Student: The target is a DUF47 family protein from the TACK group: MMIFPGYRGYKEKELIRETDRIVREELYRGLKKSLGDLRNIYSIVVSTQSTQNLIDRVERLIYRIDSLAEKTRHAPYGYKPLFHVFKVDEEVLNKMLEHDLRLGETVRALNNTTSLKPSSAEDIARILDEAERIVADYENMLSERERILSGIVR

The starting minibinder is: DDDEEEFEEFAREVIDDLEEEVEGNPDDKVEVIMRWLKKAAKALEEYFEGRSDLSEEEIESQAERFAIMLIRAVWAIILRN

A model of the two together, with the target as the first chain:
């Protein structure tokens, strides 16, 4: 009847581990989507006289998101799961997955904001205000992830 | 063939249940998904308990595919506008 007595617990851990790579790839792709949106906005900003004051701001935001995409893609959790998270129990792995899903919600919010079609310089400034806030949230959450992983390895 | 079709139908039903659970629930979406993942793992165990005809290798292969199908469905829900 119970072919694999420990199957449920073991497979739950493997489920979390198998999906880690996919989750980071999806976060990366989501961030790159907003980069594309912002590059389109940049094209508008550089070609429009009334938005010249926003050029540096858009450039910095693009750089920030590109940097976050690379950090997300190359998070230390990727290639070295067992060696760097040995002795990590199922509860901690579940918390890490939950944290990554919340990062996903943050990326969705960013995508929603950057995909808006601006009709004025004021619209562009509003989009940038919201996107900058969301990016800051993502940065904080990614740093929290790093601290959790650093504490486990110790 | 028949084993593959039964697995695909099982996996589809579990994923459809997730979609309904998230759509109809006022709770935080991530919390709903995390609770549901525990139910999905239990459902998978019960599925294999009813499939004494499957080899150990077939069970592991289907379990891995199931995990990938689930996380892709979960991710589609998270990123959906």
């Amino acid at each position: 009847m119970m072919i694999f007595p420990g199957y449920r617990g073991y497979k739950e851990k493997e489920l979390i581990r198998e999906t880690d790579r996919i989750v980071r790839e999806e976060l990366y792709r989501g961030l790159k989507k907003s980069l594309g949106d912002l590059r389109n906005i940049y094209s508008i900003v550089v070609s429009t006289q009334s938005t010249q004051n926003l050029i540096d701001r858009v450039e910095r935001l693009i750089y920030r998101i590109d940097s976050l995409a690379e950090k997300t893609r190359h998070a230390p959790y990727g290639y070295k799961p067992l060696f760097h998270v040995f002795k990590v129990d199922e509860e901690v792995l579940n918390k890490m997955l939950e944290h990554d899903l919340r990062l996903g919600e943050t990326v969705r919010a960013l995508n929603n904001t950057t995909s808006l079609k601006p009709s004025s310089a004021e619209d562009i400034a509003r989009i940038l205000d919201e996107a900058e806030r969301i990016v800051a949230d993502y940065e904080n959450m990614l740093s929290e992830r790093e601290r959790i992983l650093s504490g486990i390895v110790r | 063939d028949d084993d593959e079709e039964e697995f695909e139908e099982f996996a589809r039903e579990v994923i459809d249940d997730l979609e309904e659970e998230v759509e109809g629930n006022p709770d935080d979406k991530v919390e709903v998904i995390m609770r549901w993942l525990k139910k999905a793992a239990k459902a998978l165990e019960e599925y294999f308990e009813g499939r004494s005809d499957l080899s150990e290798e077939e069970i592991e292969s289907q379990a891995e595919r199931f995990a990938i199908m689930l996380i892709r469905a979960v991710w589609a829900i998270i990123l959906r506008n």

Where do they meet?

Tutor: Binder helices 2 and 3 cover a largely helical site around target Leu15, Ile22, Leu97 and Leu101, bordered by charged residues such as Glu26, Arg102 and Glu105. Every structure and outcome here is computed, not measured. Mutations are always in the binder, and the residues they touch are the target's.

Student: In helix 3, Glu60 grazes Lys11 and Leu79 rests on Gly104. Does Glu60 to Gln with Leu79 to Lys damage binding?

Tutor: It does; predicted binding suffers, and the starting design remains the incumbent, our best so far. No reliable pose emerges, so contacts cannot explain why.

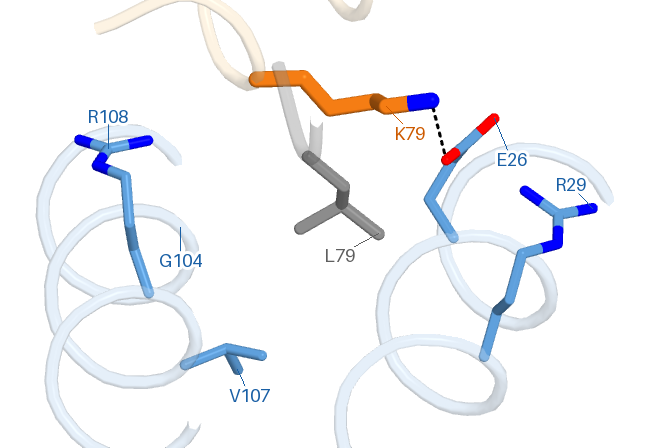
Leu79 to Lys near target Glu26 and Gly104, with the old side chain gray, the new orange and target residues blue. Only one of the repeated predictions is pictured each time, with dashes for its possible hydrogen bonds; only those that persist from model to model count as bonds in the text.

Student: Say we introduce Glu45 to Lys in helix 2 and Val74 to Ala in helix 3. Glu45 brushes Tyr7, and Val74 lies against Leu101. Gain, loss, or no real change?

Tutor: No real change is predicted, so the incumbent stays. Lys45 has no lasting contact and Ala74 only grazes Leu101, suggesting that neither original contact is essential.

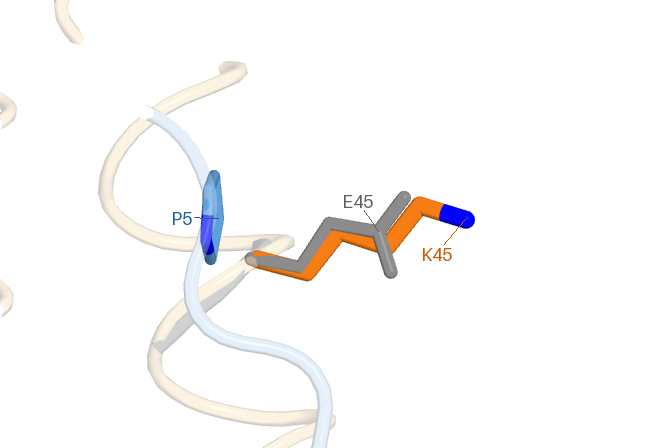
Glu45 to Lys, with target Pro5.

Student: Val14 in helix 1 has no steady contact, while Lys29 in helix 2 sits near the similarly charged Arg108. Which way does Val14 to Ala with Lys29 to Arg shift affinity?

Tutor: Upward, by prediction, and both are kept. Ala14 remains off the interface. Arg29 is still near Arg108 but now lies against it and forms a salt bridge with Glu105. Its broad guanidinium group may help, though the mutations are not separated.

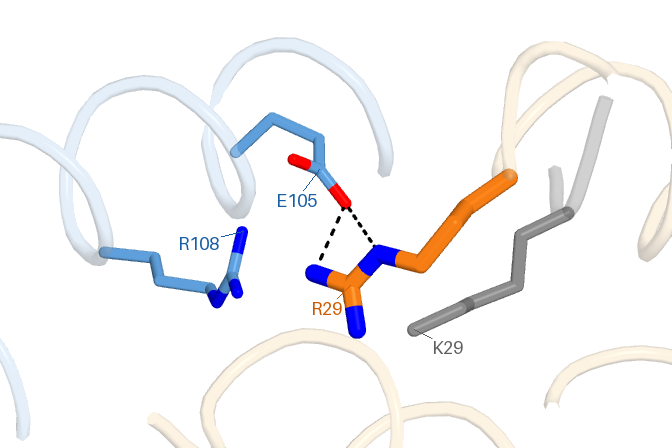
Lys29 to Arg, with target Glu105 and Arg108.

Student: In helix 2, Glu31 skims Arg102 and Ile33 contacts Leu101. Briefly, what is the expected effect of Glu31 to Gln with Ile33 to Phe?

Tutor: It is expected to diminish binding greatly. The variant has no trustworthy pose. The ring may crowd the helices, or the lost negative charge may matter, but both are guesses.

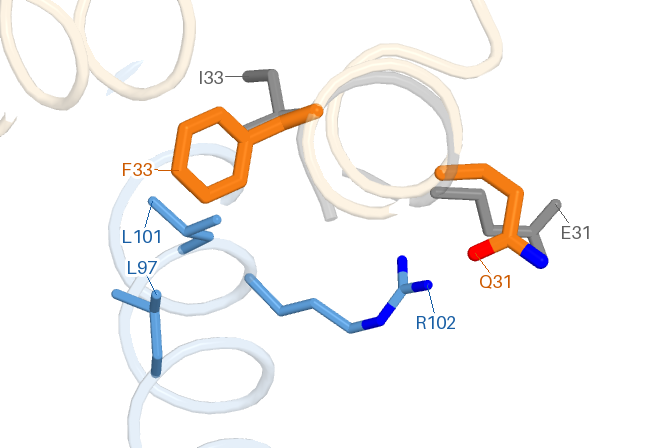
Glu31 to Gln and Ile33 to Phe overlaid on the earlier pose, with target Leu97, Leu101 and Arg102.

Student: Does Glu31 to Arg with Phe66 to Tyr damage binding? Glu31 lies at the edge of Arg102, and Phe66 in helix 3 meets Phe4.

Tutor: It does; predicted binding suffers badly, again without a dependable pose. Both variants that remove the acid beside Arg102 fare poorly, but each carries another mutation that could be responsible.

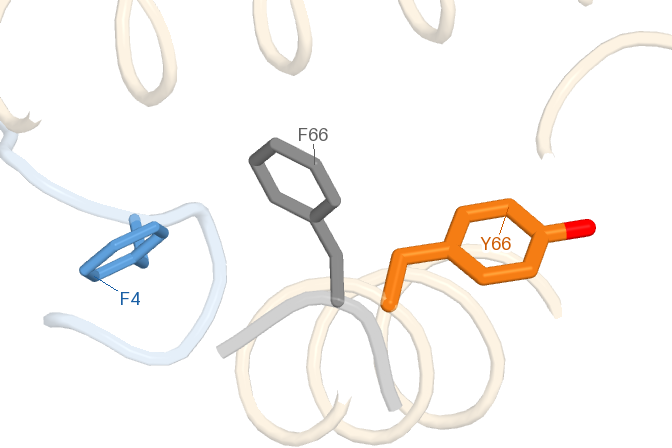
Phe66 to Tyr overlaid on the earlier pose, with target Phe4.

Student: Say we introduce Glu64 to Tyr in helix 3, where the glutamate hardly reaches Leu15. Gain, loss, or no real change?

Tutor: A predicted gain, giving a new incumbent. Tyr64 lies across Lys11, Glu14 and Leu15. A ring probably covers the leucine and the carbon stems of its charged neighbours better than a carboxylate can.

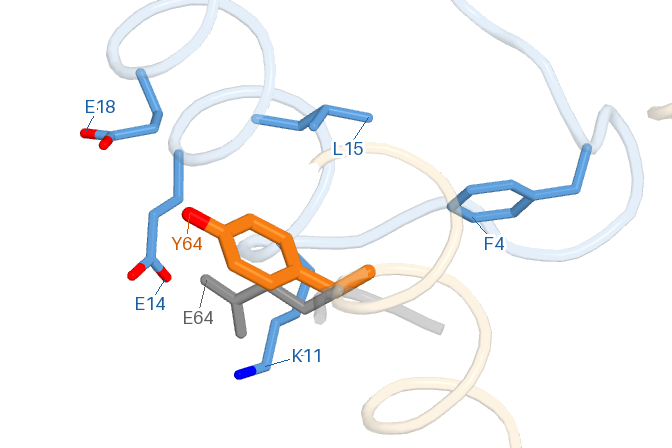
Glu64 to Tyr, with target Lys11, Glu14 and Leu15.

Student: Arg29 pairs with Glu105, and Ile78 in helix 3 covers Leu101, Gly104 and Glu105. Which way does Arg29 to Leu with Ile78 to Pro shift affinity?

Tutor: Sharply downward in the prediction. The salt bridge disappears, Pro78 only brushes Arg108, and the binder shifts, taking its Ile71 off Ile22 and its Val74 off Leu101. Leucine cannot pair with an acid, and proline may distort the helix end.

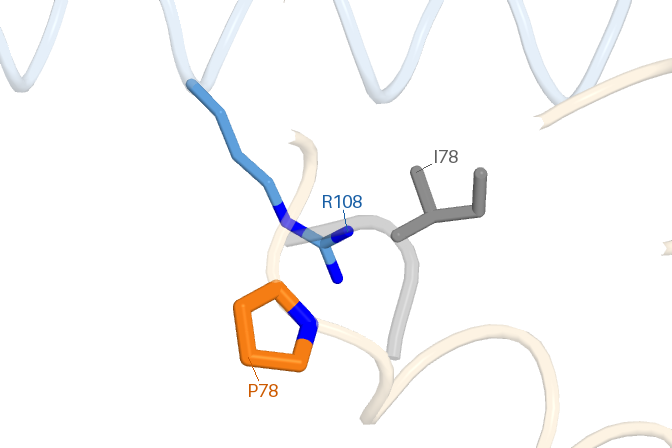
Ile78 to Pro, with target Arg108.

Student: What should I expect from Arg29 to Lys with Leu44 to Lys? Arg29 touches Glu105 and Arg108; Leu44 in helix 2 has no steady partner.

Tutor: Expect much weaker binding, with no reliable pose. Lysine at 29 is compatible with the starting pose, which casts suspicion on Lys44, perhaps through the binder's own folding.

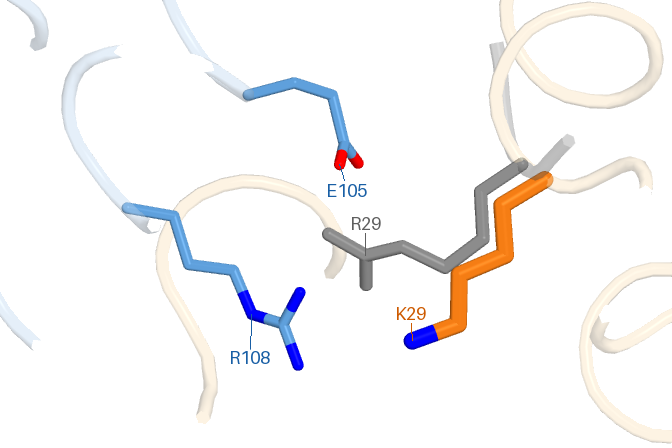
Arg29 to Lys overlaid on the earlier pose, with target Glu105 and Arg108.

Student: Ile78 covers Leu101, Gly104 and Glu105, and Leu79 now meets Glu26, Gly104 and Val107. Does Ile78 to Trp with Leu79 to Gln damage binding?

Tutor: It does; modelled binding suffers severely. Yet Trp78 keeps those partners, adds Arg108, and hydrogen bonds to Glu105 and the Gly104 backbone. Gln79 trades its packing for a hydrogen bond to Glu26. The contacts do not readily explain so large a loss; exposed hydrogen bonds may be poor compensation for nonpolar packing.

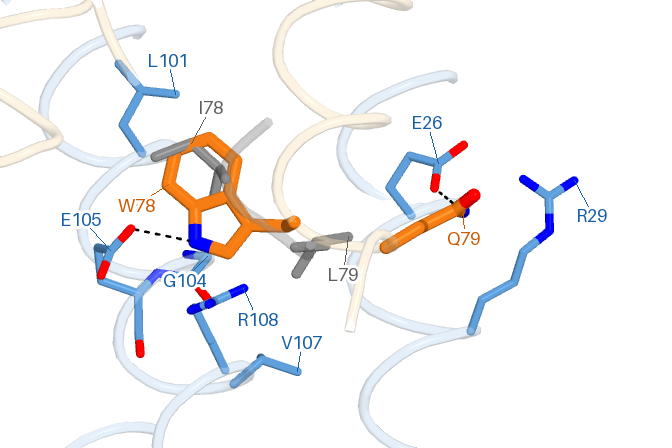
Ile78 to Trp and Leu79 to Gln, with target Glu26, Gly104 and Glu105.

Student: Say we introduce Arg72 to Tyr in helix 3. The arginine leans on Ile22, near the positive Arg21. Gain, loss, or no real change?

Tutor: A predicted loss. Tyr72 reaches Thr19, Val23 and Leu97 and hydrogen bonds to Asp100, but the pose moves, and binder Tyr64 and Ala67 leave Leu15. Accommodating the ring seems to cost useful packing elsewhere.

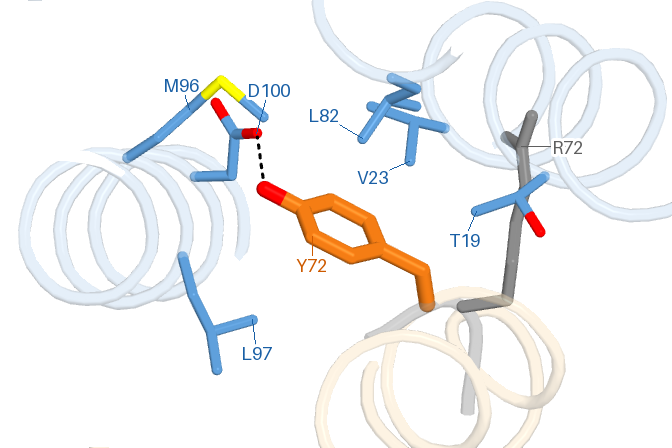
Arg72 to Tyr, with target Thr19, Val23, Leu97 and Asp100.

Student: Ile68 in helix 3 sits against Leu15, Glu18 and Ile22, and Arg29 bridges to Glu105. Which way does Arg29 to Lys with Ile68 to Arg shift affinity?

Tutor: Downward; computed affinity drops steeply. Lys29 lacks the bridge, Arg68 retains only Leu15, and binder Ile71 loses Ile22, although binder Arg72 gains a salt bridge with Glu18. A charge probably suits this greasy patch poorly, and the change at 29 may add to the cost.

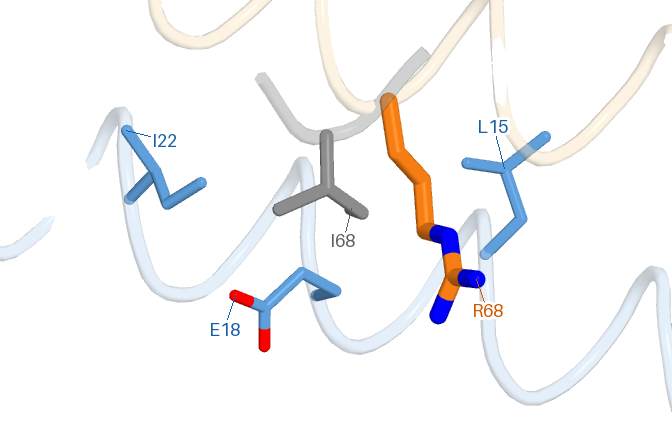
Ile68 to Arg, with target Leu15, Glu18 and Ile22.

Student: Tyr64 spans Lys11, Glu14 and Leu15, and Arg72 touches Ile22. In short, what is the expected effect of Tyr64 to Val with Arg72 to Lys?

Tutor: It is expected to diminish binding. Lys72 still touches Ile22, but Val64 reaches only Lys11, and binder Ile68 loses Leu15. That fits the idea that position 64 benefits from a large ring.

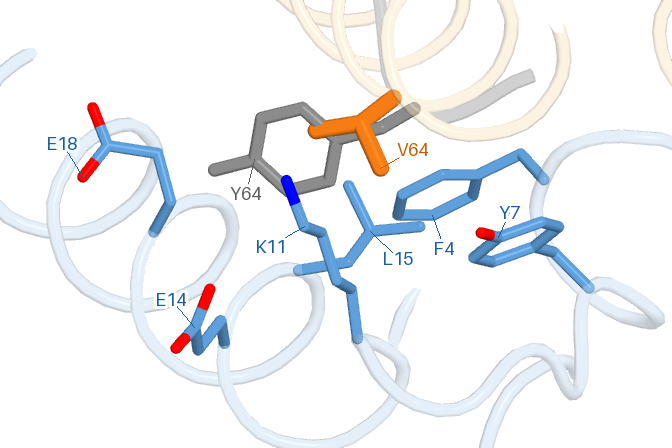
Tyr64 to Val, with target Lys11, Glu14 and Leu15.

Student: In helix 3, Ile59 has no steady contact, while Ile71 nestles among Thr19, Ile22 and Leu97. Does Ile59 to Val with Ile71 to Ala damage binding?

Tutor: It does; predicted binding suffers greatly. Val59 stays clear of the target and Ala71 keeps only Thr19. The pose shifts, breaking the salt bridge from binder Asp28 to Arg102. Ile71 is plausibly a central anchor that a methyl group cannot replace.

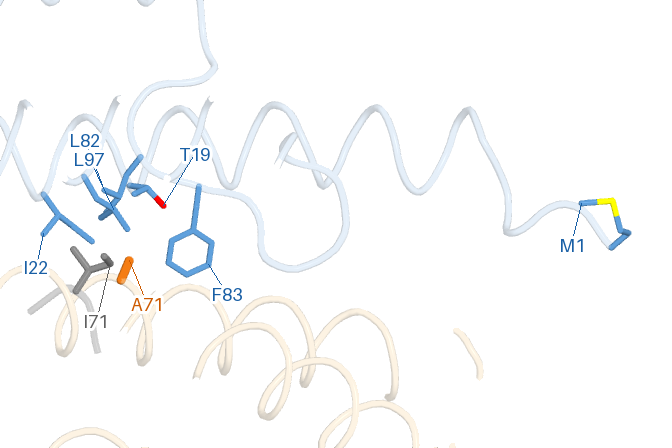
Ile71 to Ala, with target Thr19, Ile22 and Leu97.

Student: Say we introduce Leu37 to Met in helix 2 and Leu70 to Ser in helix 3. Leu37 grazes Ile3 and Leu97; Leu70 has no lasting contact. Gain, loss, or no real change?

Tutor: A predicted gain, and both join the incumbent. Met37 settles against Pro5 and Leu97. Binder Ser70, Ala41 and Phe66 also meet Pro5, and binder Leu44 reaches Gly6. Flexible methionine and small serine may together make room for the target's N-terminal loop.

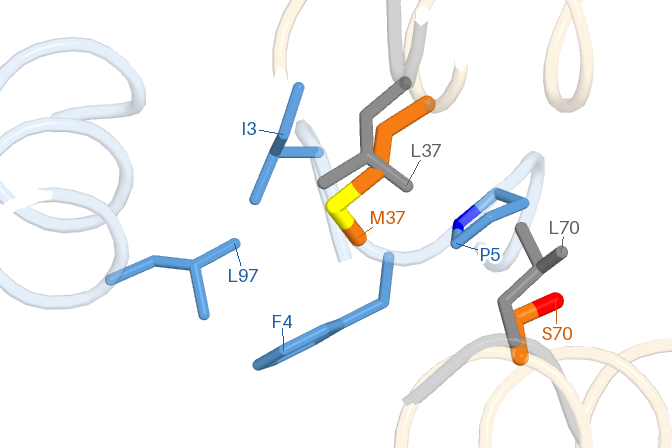
Leu37 to Met and Leu70 to Ser, with target Phe4, Pro5 and Leu97.

Student: Ile59 is off the interface, and Trp75 in helix 3 contacts Val23, Glu26, Leu27, Asp100, Leu101 and Gly104. Which way does Ile59 to Lys with Trp75 to Phe shift affinity?

Tutor: Upward; modelled affinity rises, and both are carried forward. Phe75 gives up Leu27 and Gly104 but keeps the rest, while binder Ile33 gains Leu101. Lys59 finds no partner. The smaller ring may seat better, or lysine may suit the acidic binder's surface; the contacts do not settle it.

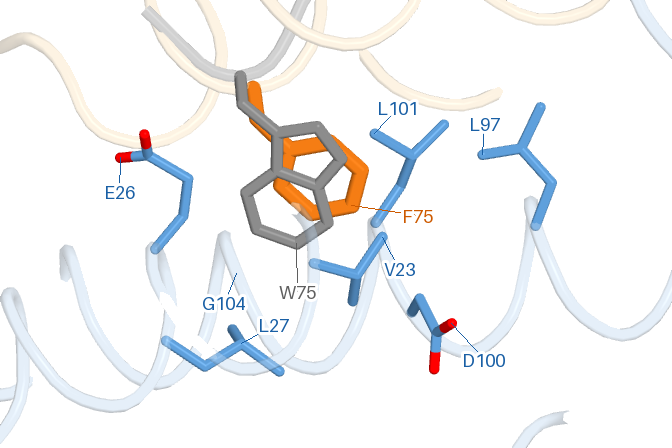
Trp75 to Phe, with target Val23, Glu26, Asp100 and Leu101.

Student: Glu60 now lies along Tyr7, Gly9 and Tyr10, hydrogen bonding to Tyr7 and the Tyr10 backbone. What is the expected effect of Glu60 to Leu?

Tutor: Essentially none is expected, so Glu60 stays. Leu60 touches both tyrosines without hydrogen bonds. Binder Tyr64 regains Glu14, while binder Met37, Ala40 and Ala41 lose Pro5. The gains and losses may cancel.

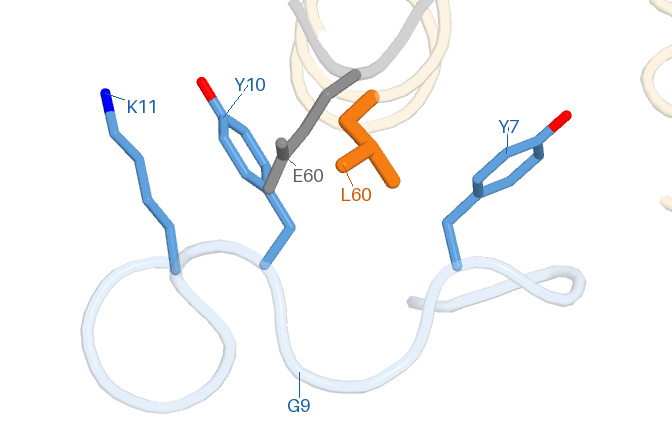
Glu60 to Leu, with target Tyr7, Gly9 and Tyr10.

Student: In helix 2, Met37 touches Phe4, Pro5 and Leu97, and Ala41 touches Pro5. Does Met37 to Thr with Ala41 to Phe damage binding?

Tutor: It does; predicted binding suffers heavily. In a shifted pose, Thr37 merely skims Phe86, Phe41 meets Phe4, and binder Ala40 and Phe66 lose Pro5. Shortening one side chain while enlarging the other probably spoils the loop's resting place.

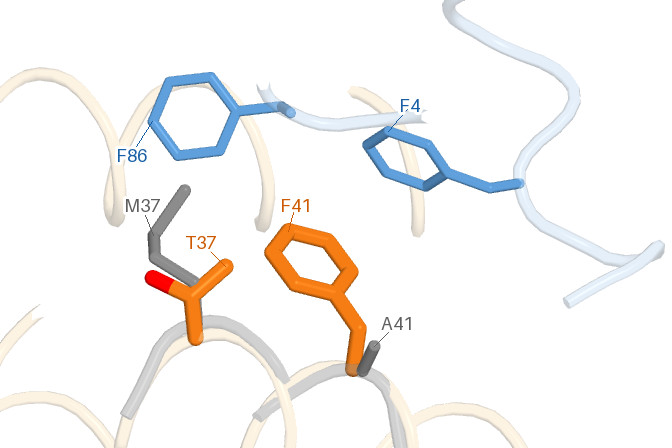
Met37 to Thr and Ala41 to Phe, with target Phe4 and Phe86.

Student: Say we introduce Phe75 to Met, where the ring contacts Val23, Glu26, Asp100 and Leu101. Gain, loss, or no real change?

Tutor: No real change is predicted, and Phe75 stays. Met75 keeps Val23 and Glu26 and exchanges the others for Leu27, while binder Ile71 gains Val23. This pocket apparently accepts a sizeable nonpolar group without needing a ring.

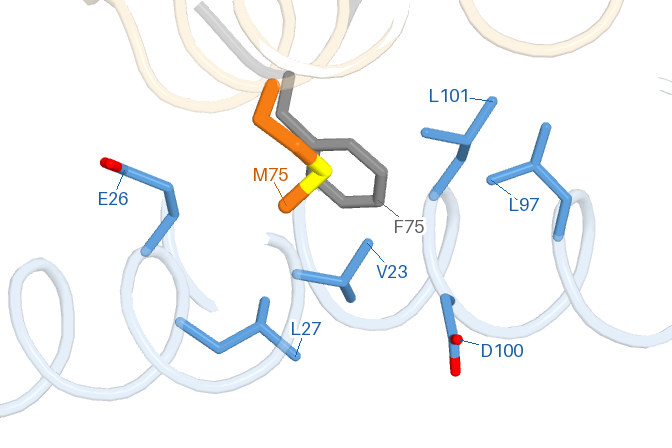
Phe75 to Met, with target Val23, Glu26 and Leu27.

Student: Which design is best overall?

Tutor: The incumbent carrying Ala14, Arg29, Met37, Lys59, Tyr64, Ser70 and Phe75. It has a confidently modelled interface and is predicted to bind far better than the start: DDDEEEFEEFAREAIDDLEEEVEGNPDDRVEVIMRWMKKAAKALEEYFEGRSDLSEEEKESQAYRFAIMSIRAVFAIILRN

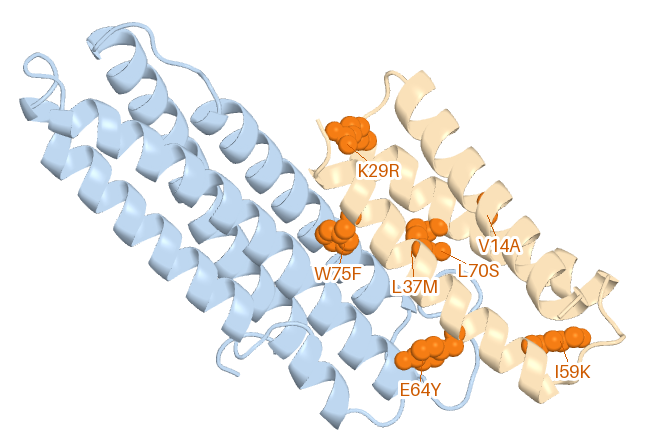
The final complex, with the target pale blue, the binder pale orange and side chains that differ from the start as orange spheres.

Student: What does this target want from a binder?

Tutor: The predictions favor a nonpolar core, with binder Ile68 and Ile71 against Ile22, Phe or Met at 75 by Val23, and binder Val30, Met34, Ile78 and Leu79 along the target helix bearing Leu101. They favor tyrosine at 64 over Leu15, and Met37 with small residues at 41 and 70 around target Pro5. At the rim, binder Asp28 pairs with Arg102, and Arg29 may help, though its salt bridge is absent from the final model.

They disfavor tyrosine at 72. With less certainty, since these mutations come in pairs, they also argue against charge at 44 or 68, shrinking 71, bulk at 41, losing the acid at 31, proline or tryptophan at 78, and polar residues at 79.